The target is a bacterial thioredoxin family protein: MSELSLNTLEELDEVLKQDKGVLLYFSTPQCNVCKVLRPKLMQLFEEHYPEIKRYYIDTTTAVELSAQHSVFTVPTILLFLDGKEFVRKSRNFSPAELISEIRRPWEIMHS

The starting design is an antibody Fv: VH: EVQLLESGGGLVQPGGSLRLSCAASGFTIDDQLMAWVRQAPGKGLEWVSLLWVVVDRAYYADSVKGRFTISRDNSKNTLFLQMNRLRVEDTAVYFCVRDDWDPDEFDFLWGRGTLVTVSS VL: DIQMTQSPSTLSASVGDRVTMTCRASQTVYDNLAWYQQKPGKAPKLLIYQASKLQSGIPSRFSGSGSGTEFTLTISSLQPDDVATYYCQQYARRYTFGLGTKVEIK

Predicted starting complex, target first:
Amino acid sequence: MSELSLNTLEELDEVLKQDKGVLLYFSTPQCNVCKVLRPKLMQLFEEHYPEIKRYYIDTTTAVELSAQHSVFTVPTILLFLDGKEFVRKSRNFSPAELISEIRRPWEIMHS
Amino acid sequence: EVQLLESGGGLVQPGGSLRLSCAASGFTIDDQLMAWVRQAPGKGLEWVSLLWVVVDRAYYADSVKGRFTISRDNSKNTLFLQMNRLRVEDTAVYFCVRDDWDPDEFDFLWGRGTLVTVSS
Amino acid sequence: DIQMTQSPSTLSASVGDRVTMTCRASQTVYDNLAWYQQKPGKAPKLLIYQASKLQSGIPSRFSGSGSGTEFTLTISSLQPDDVATYYCQQYARRYTFGLGTKVEIK
């Protein structure tokens, strides 16, 4: 519900300039693993990091954006803090471990 | 051989200034989390300043805010601490620390320290 | 700031004894807790990180446990080389160090 989509590099650039934390979720409509993972991950981020903006990226339509960030498999997440990529996870990763991994960088930068 | 070497300590009068240097070898500081931590004689450890180099963000303990400035020169692989308006309470050994925040290869690398004495 | 309360301040034991010391945080630090050994005139030496992970090159007689707000460093069999002051450090939110536990041999 609070999740938006991005399609172009220009859109991404604007978001990265405005927000302290940005999560990009790369997927496709045909990715069954992505469909299972997405709601779990979005719920955890809403609970633990509501200030981090979350965006859905369909790699079949956002081709240039995906290629420029070297995203070749789905699901892939990229986490940006202050416009810089800090975390990259692909395929099978633990949402709970990701939430824990982000805590320290987030607290250092925004406390 | 990975190490940090601090320099620039010495004796200075209250109100004076010093600049500490920390030369890194065996790794580059370009994307590191670097810190200064101090220890007054016979006392415990106190965090002073932190620099997240990749985003160029500096953080300071309240006791030094406005008086100390952390910076770096990536081309010389060196971290600095500019200390102004020094007080007797700033007397300590100052350690340079690399905070390797990668959860798979976590490490805190410490230098040998440099002594700063603030006395009239 | 997160306060770190370390106890005891001084600990006296015999060679071969099992020794424990504790560190309590004023709010959760999750598992972002380190333990250091420091000998006079030397920089602190990292022993334990992430509350319980042993640093490379540290003897296995050292172990850490705990999470959240309460943490313990244990030396399973005290050796003469272990005479030092031990500090805990939270690194969840900047850094805060305990005041130290000085370990002595009887």

The site spans the target's C-terminal helix and a neighboring strand. Phe86, Pro105, Ile108 and Met109 form a nonpolar patch, bordered by charged residues including Asp82, Arg103 and Arg104. Binder residues are labelled VH or VL, unlabelled residues belong to the target, and numbering is sequential along each chain. No measurements support the structures or binding outcomes described here; all are predictions.

The first mutant, VH L33W in CDR-H1, is expected to be a weaker binder than the starting design. The leucine only grazes Arg104 and Ile108. Tryptophan may be too bulky for this space, although the mutant has no reliable modelled pose to confirm it.

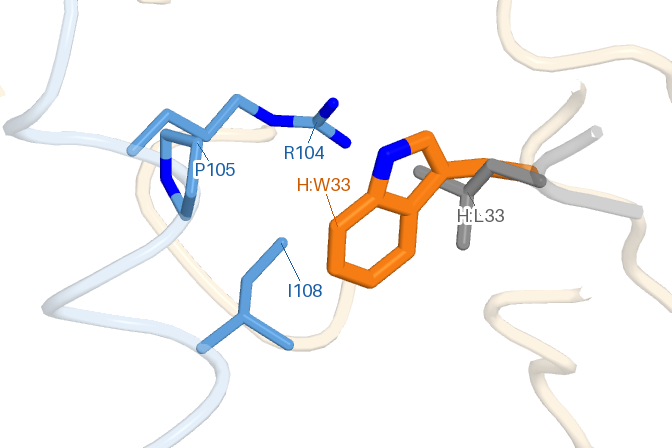
VH L33W beside Arg104, Pro105 and Ile108, with the old side chain gray, the new one orange and target residues blue. Each close-up shows one of several predicted models, with close polar atoms joined by dashes; the text goes by what most predictions agree on, which may be fewer bonds.

Combining VH L50D with VL Y30T, Y91G and R94Y gives a large predicted loss. The two original tyrosines lie against Arg103 and Arg104, and both rings are removed while a charge is introduced near nonpolar Ile108. The new contacts are uncertain, and no single mutation can be blamed.

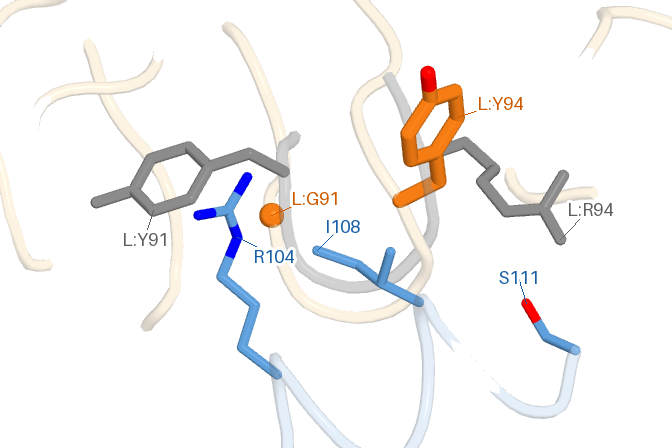
VL R94Y and Y91G overlaid on the earlier pose, near Arg104, Ile108 and Ser111.

A mutant carrying VH W52Q and D99V with VL Y91G and R94L is a far poorer predicted binder. VH Trp52 covers the nonpolar patch, and VH Asp99 forms a salt bridge with Arg104. No dependable pose emerges, plausibly because glutamine is too polar for the first role and valine lacks the charge for the second.

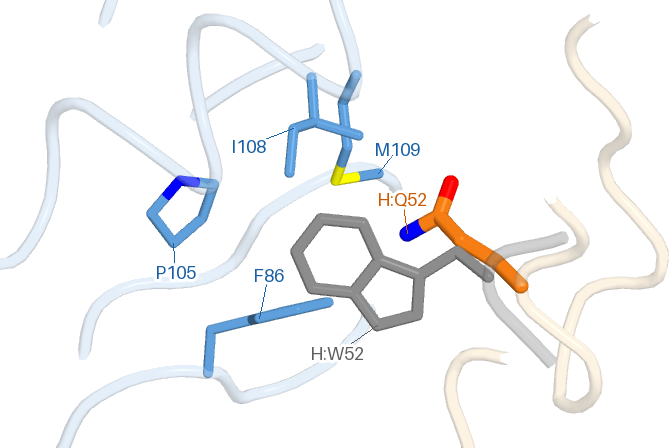
VH W52Q overlaid on the earlier pose, with Phe86, Pro105, Ile108 and Met109.

VH V55S together with VL R93K, R94T and Y95T is inferior by the score. VH Val55 rests against Lys84, Phe86 and Met109, while VL Arg94 hydrogen-bonds to the Ser111 backbone. Shorter replacements could forfeit either interaction, but their placement is unresolved.

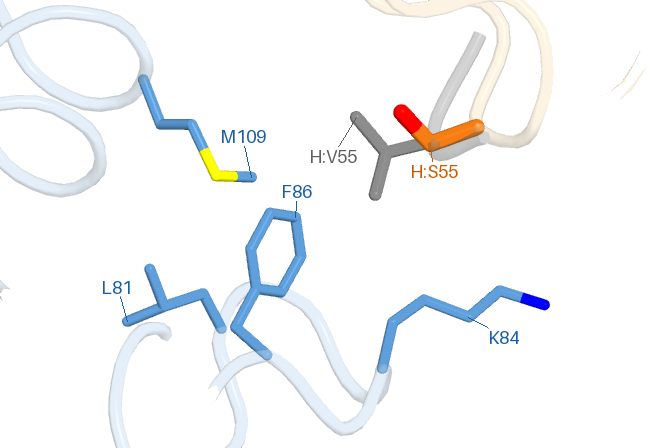
VH V55S overlaid on the earlier pose, near Lys84, Phe86 and Met109.

VL Y30L, in CDR-L1, is predicted to be very harmful. The tyrosine lies against Arg103, and leucine cannot be placed with confidence. An aromatic face and a hydroxyl both suit a guanidinium group, so hydrophobicity alone is probably insufficient here.

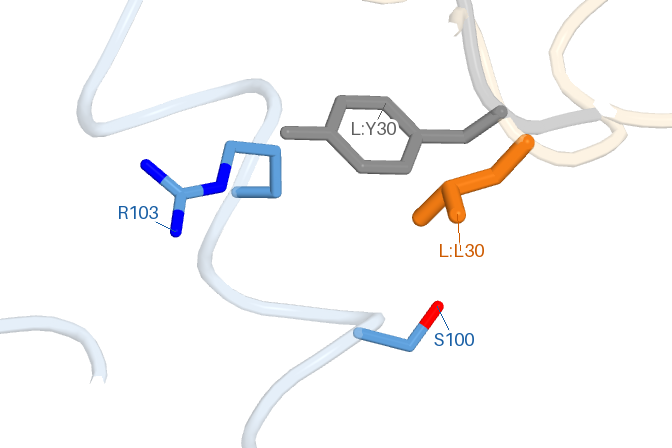
VL Y30L overlaid on the earlier pose, beside Ser100 and Arg103.

With VH R57V in CDR-H2, the design is expected to be a weaker binder. Arginine makes a salt bridge with Asp82 and a hydrogen bond to the Met109 backbone. A valine side chain can supply neither, a likely explanation even without a settled pose.

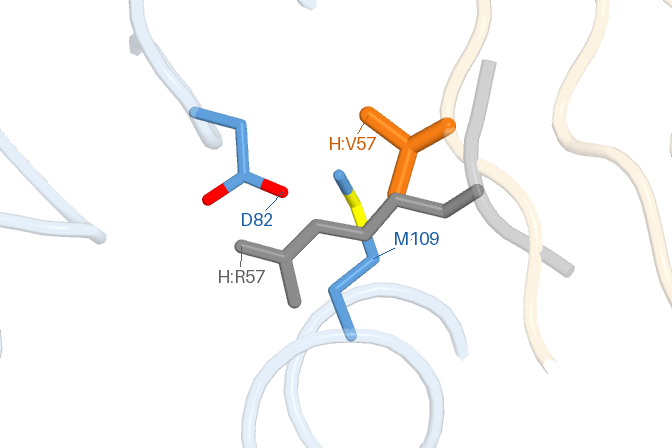
VH R57V beside Asp82 and Met109.

VH R57Y, E105R and F106L, joined by VL Y91D, bring a large predicted loss. The positive partner of Asp82 disappears, as does the VL ring against Arg104; the two CDR-H3 residues have little contact to lose. These effects cannot be separated, and the mutant's geometry is unclear.

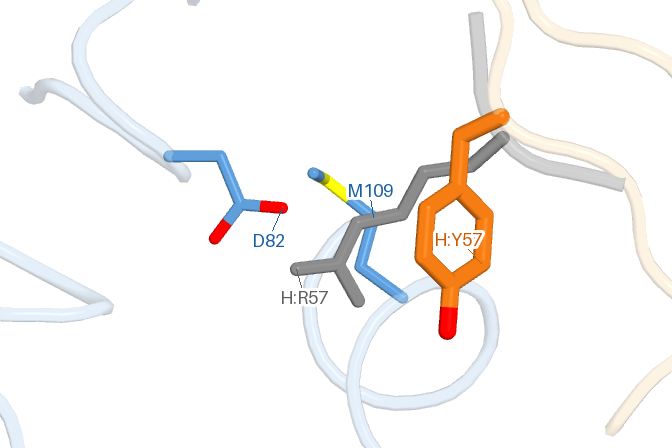
VH R57Y overlaid on the earlier pose, with Asp82 and Met109.

VL R94P, in CDR-L3, yields a poorer predicted binder. Proline cannot donate the hydrogen bond that arginine makes to the Ser111 backbone, and it may also constrain the loop. The model gives no firm picture of the result.

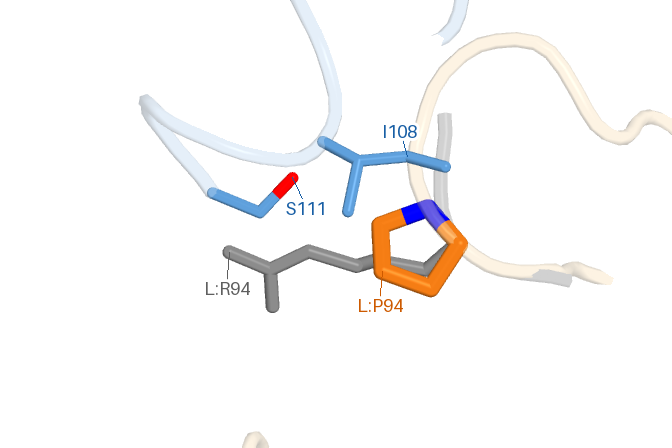
VL R94P near Ile108 and Ser111.

The mutant with VH L33F, W52F, V54I and V55T is expected to be a stronger binder and becomes the best design so far. VH Phe33 packs against Pro105 and Ile108, where leucine made little contact. The smaller ring of VH Phe52 keeps Phe86 and Pro105 but releases Ile108 and Met109. VH Ile54 settles onto Phe86, and VH Thr55 meets Leu81 in place of valine's former partners. Two moderate rings may cover the patch better than one large ring, though the credit belongs to the set.

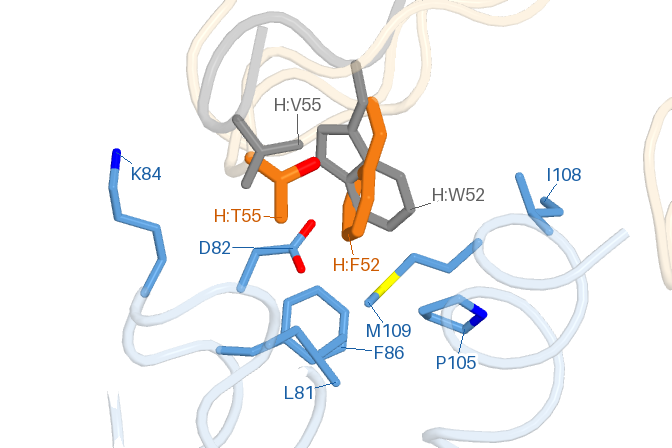
VH W52F and V55T among target residues including Leu81, Phe86, Pro105 and Met109.

On this new background, VH D99S in CDR-H3 is far inferior by the score. Neutral serine cannot reproduce the salt bridge with Arg104, and no reliable pose remains. The ion pair thus appears to be an anchor.

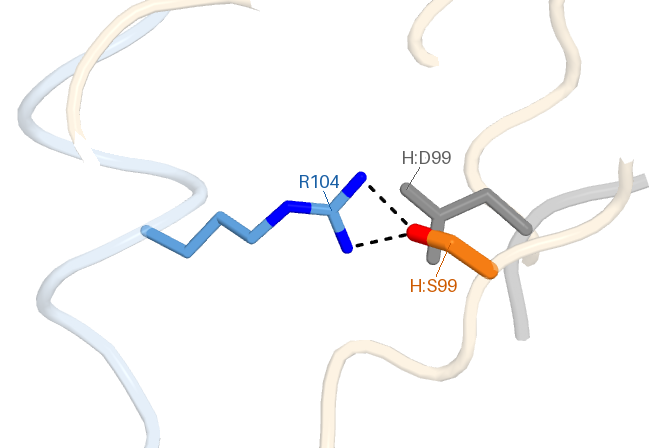
VH D99S beside Arg104.

VL Y91K is predicted to be severely harmful. The tyrosine engages Arg104 through both packing and a hydrogen bond from its own backbone. Lysine's position is uncertain, but exchanging a ring for a positive charge beside arginine probably costs packing and adds repulsion.

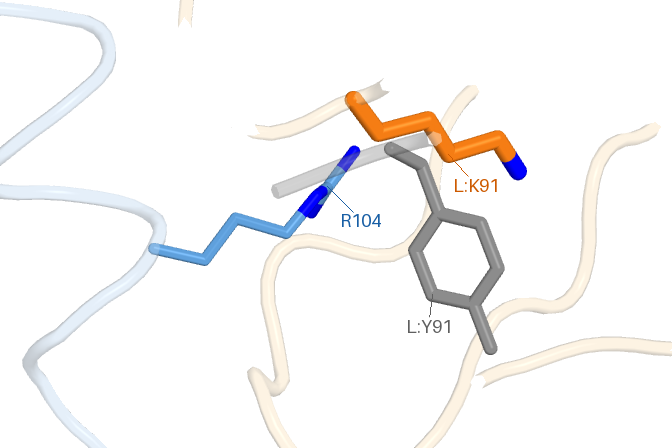
VL Y91K beside Arg104.

VH Y59V, in CDR-H2, gives a predicted gain and is carried forward. Tyrosine lies against Ile108 and Met109, whereas valine only brushes Ile108. Meanwhile VH Arg57 gains packing against Met109, suggesting that the smaller side chain lets its neighbors fit more closely.

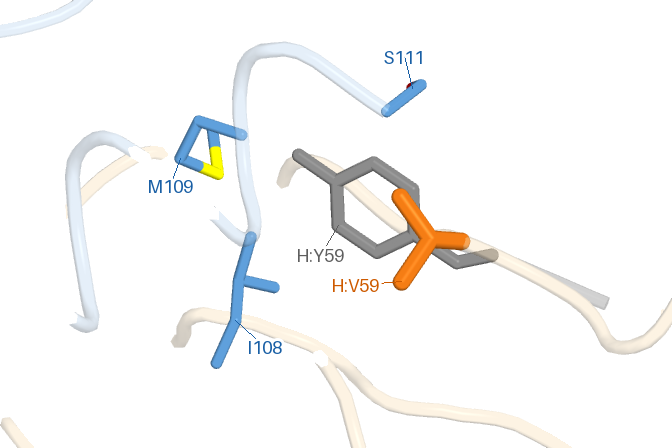
VH Y59V near Ile108, Met109 and Ser111.

Adding VL R93G makes a better predicted binder, now the best design so far. A marginal contact with Glu107 gives way to an equally marginal one with Ile108, so the contacts do not explain the gain. Glycine's backbone freedom may help CDR-L3 adjust.

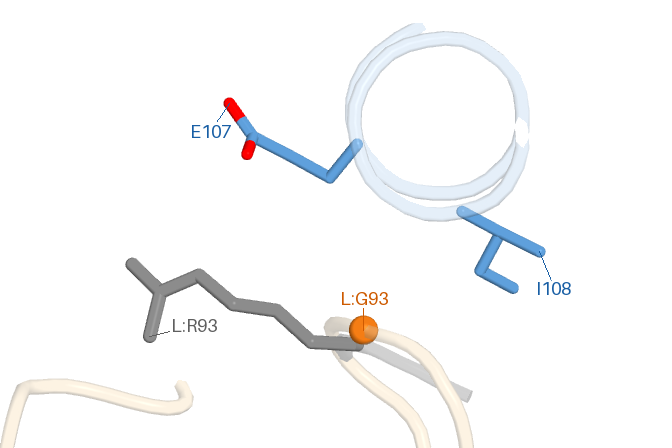
VL R93G near Glu107 and Ile108.

VL R94P, this time beside the new glycine, is again inferior by the score. Here the arginine packs against Ile108 and hydrogen-bonds to its backbone. Proline preserves the packing but loses the bond, which points to the value of a donor near the end of the target helix.

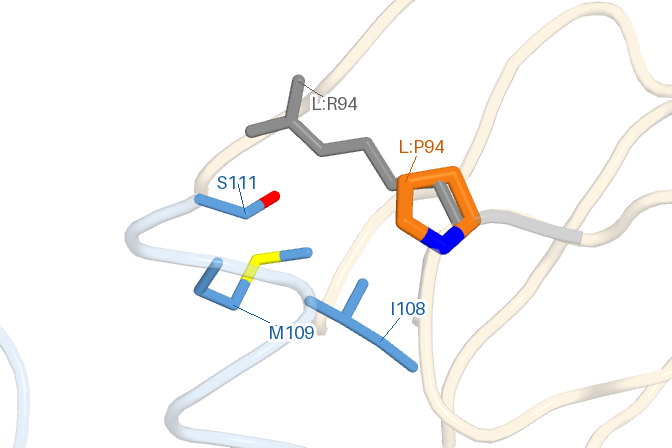
VL R94P with Ile108, Met109 and Ser111.

The reversions VH F52W and V59Y, combined with VL Y91D and R94P, are expected to make a much weaker binder. In the best design so far, VH Phe52 contacts Leu81, Phe86, Pro105 and Met109, and VH Val59 also reaches Met109. Larger rings may disturb this fit while the VL mutations compromise contacts with Arg104 and Ile108, but there is no trustworthy pose to check.

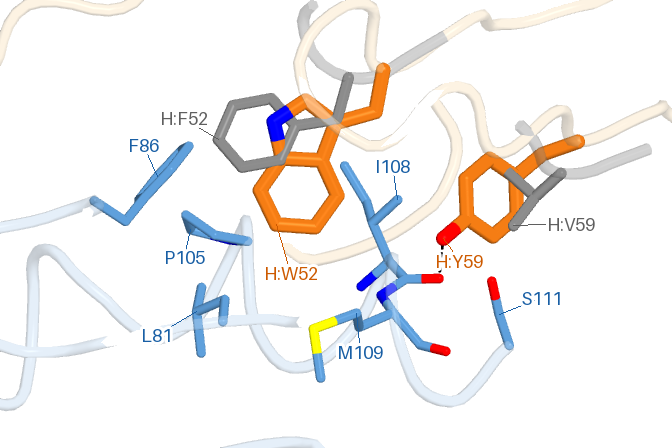
VH F52W and V59Y among target residues including Leu81, Phe86, Ile108 and Met109.

VL Y30D, N32D, A92R and G93V together produce a large predicted loss. VL Asp30 abandons tyrosine's packing and hydrogen bond with Arg103, while VL Asp32 trades packing against Arg104 for a salt bridge with Arg103. VL Arg92 touches Arg103 and bonds to it through its own backbone, but brings like charges together; VL Val93 merely skims Glu107. The VH contacts also rearrange, with some added but both VH Phe33 and VH Phe52 leaving Met109. The new interactions apparently fail to repay these costs.

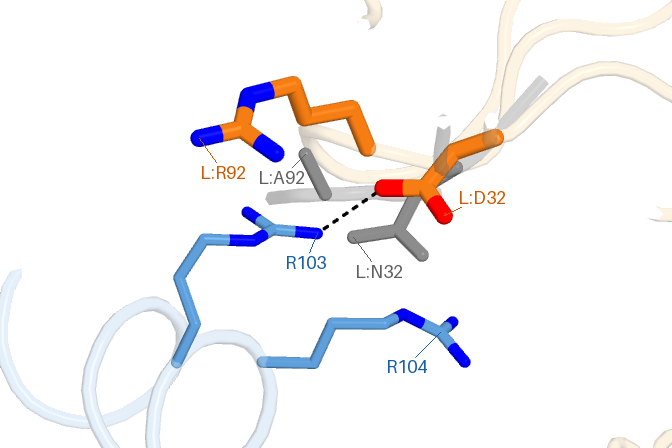
VL A92R and N32D beside Arg103 and Arg104.

VH F52W alone is a far poorer predicted binder. Tryptophan retains Leu81, Phe86 and Met109 but loses Pro105, and the pose shifts. VH Phe33 comes away from Pro105 and Ile108, and VH Ile54 from Phe86. The starting design accommodates this same tryptophan, so it seems too large specifically among its new neighbors.

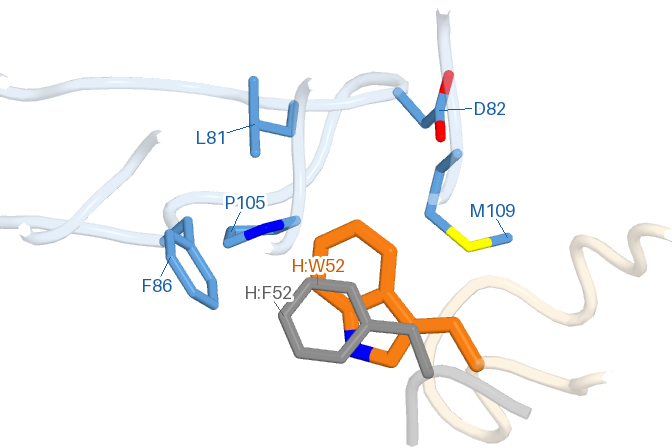
VH F52W with Leu81, Asp82, Phe86, Pro105 and Met109.

The best design overall carries VH L33F, W52F, V54I, V55T and Y59V with VL R93G. It is expected to be a much stronger binder than the starting design, and its interface is modelled with confidence.

Its sequence is: VH: EVQLLESGGGLVQPGGSLRLSCAASGFTIDDQFMAWVRQAPGKGLEWVSLLFVITDRAVYADSVKGRFTISRDNSKNTLFLQMNRLRVEDTAVYFCVRDDWDPDEFDFLWGRGTLVTVSS VL: DIQMTQSPSTLSASVGDRVTMTCRASQTVYDNLAWYQQKPGKAPKLLIYQASKLQSGIPSRFSGSGSGTEFTLTISSLQPDDVATYYCQQYAGRYTFGLGTKVEIK

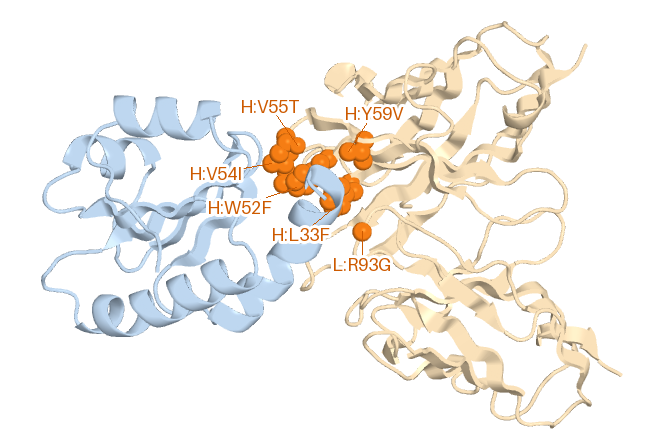
The whole final complex, with the target pale blue, the binder pale orange and side chains that differ from the start as orange spheres.

For this target, the predictions favor closely fitted nonpolar packing bordered by specific polar partners. Phenylalanines at VH 33 and 52, with VH Ile54, VH Thr55 and the unchanged VH Leu50 and VH Trp101, cover the surface formed by Leu81, Phe86, Pro105, Ile108 and Met109. At the border, the preference is for an acid at VH 99 facing Arg104, arginine at VH 57 facing Asp82, and tyrosines at VL 30 and 91 against Arg103 and Arg104. A hydrogen-bond donor appears useful at VL 94, while valine at VH 59 and glycine at VL 93 fare better than the larger originals.

The predictions disfavor tryptophan at VH 33, or at VH 52 once its neighbors are repacked, as well as proline at VL 94, removal of either salt bridge, and nonaromatic replacements for the two VL tyrosines that meet the target's arginines.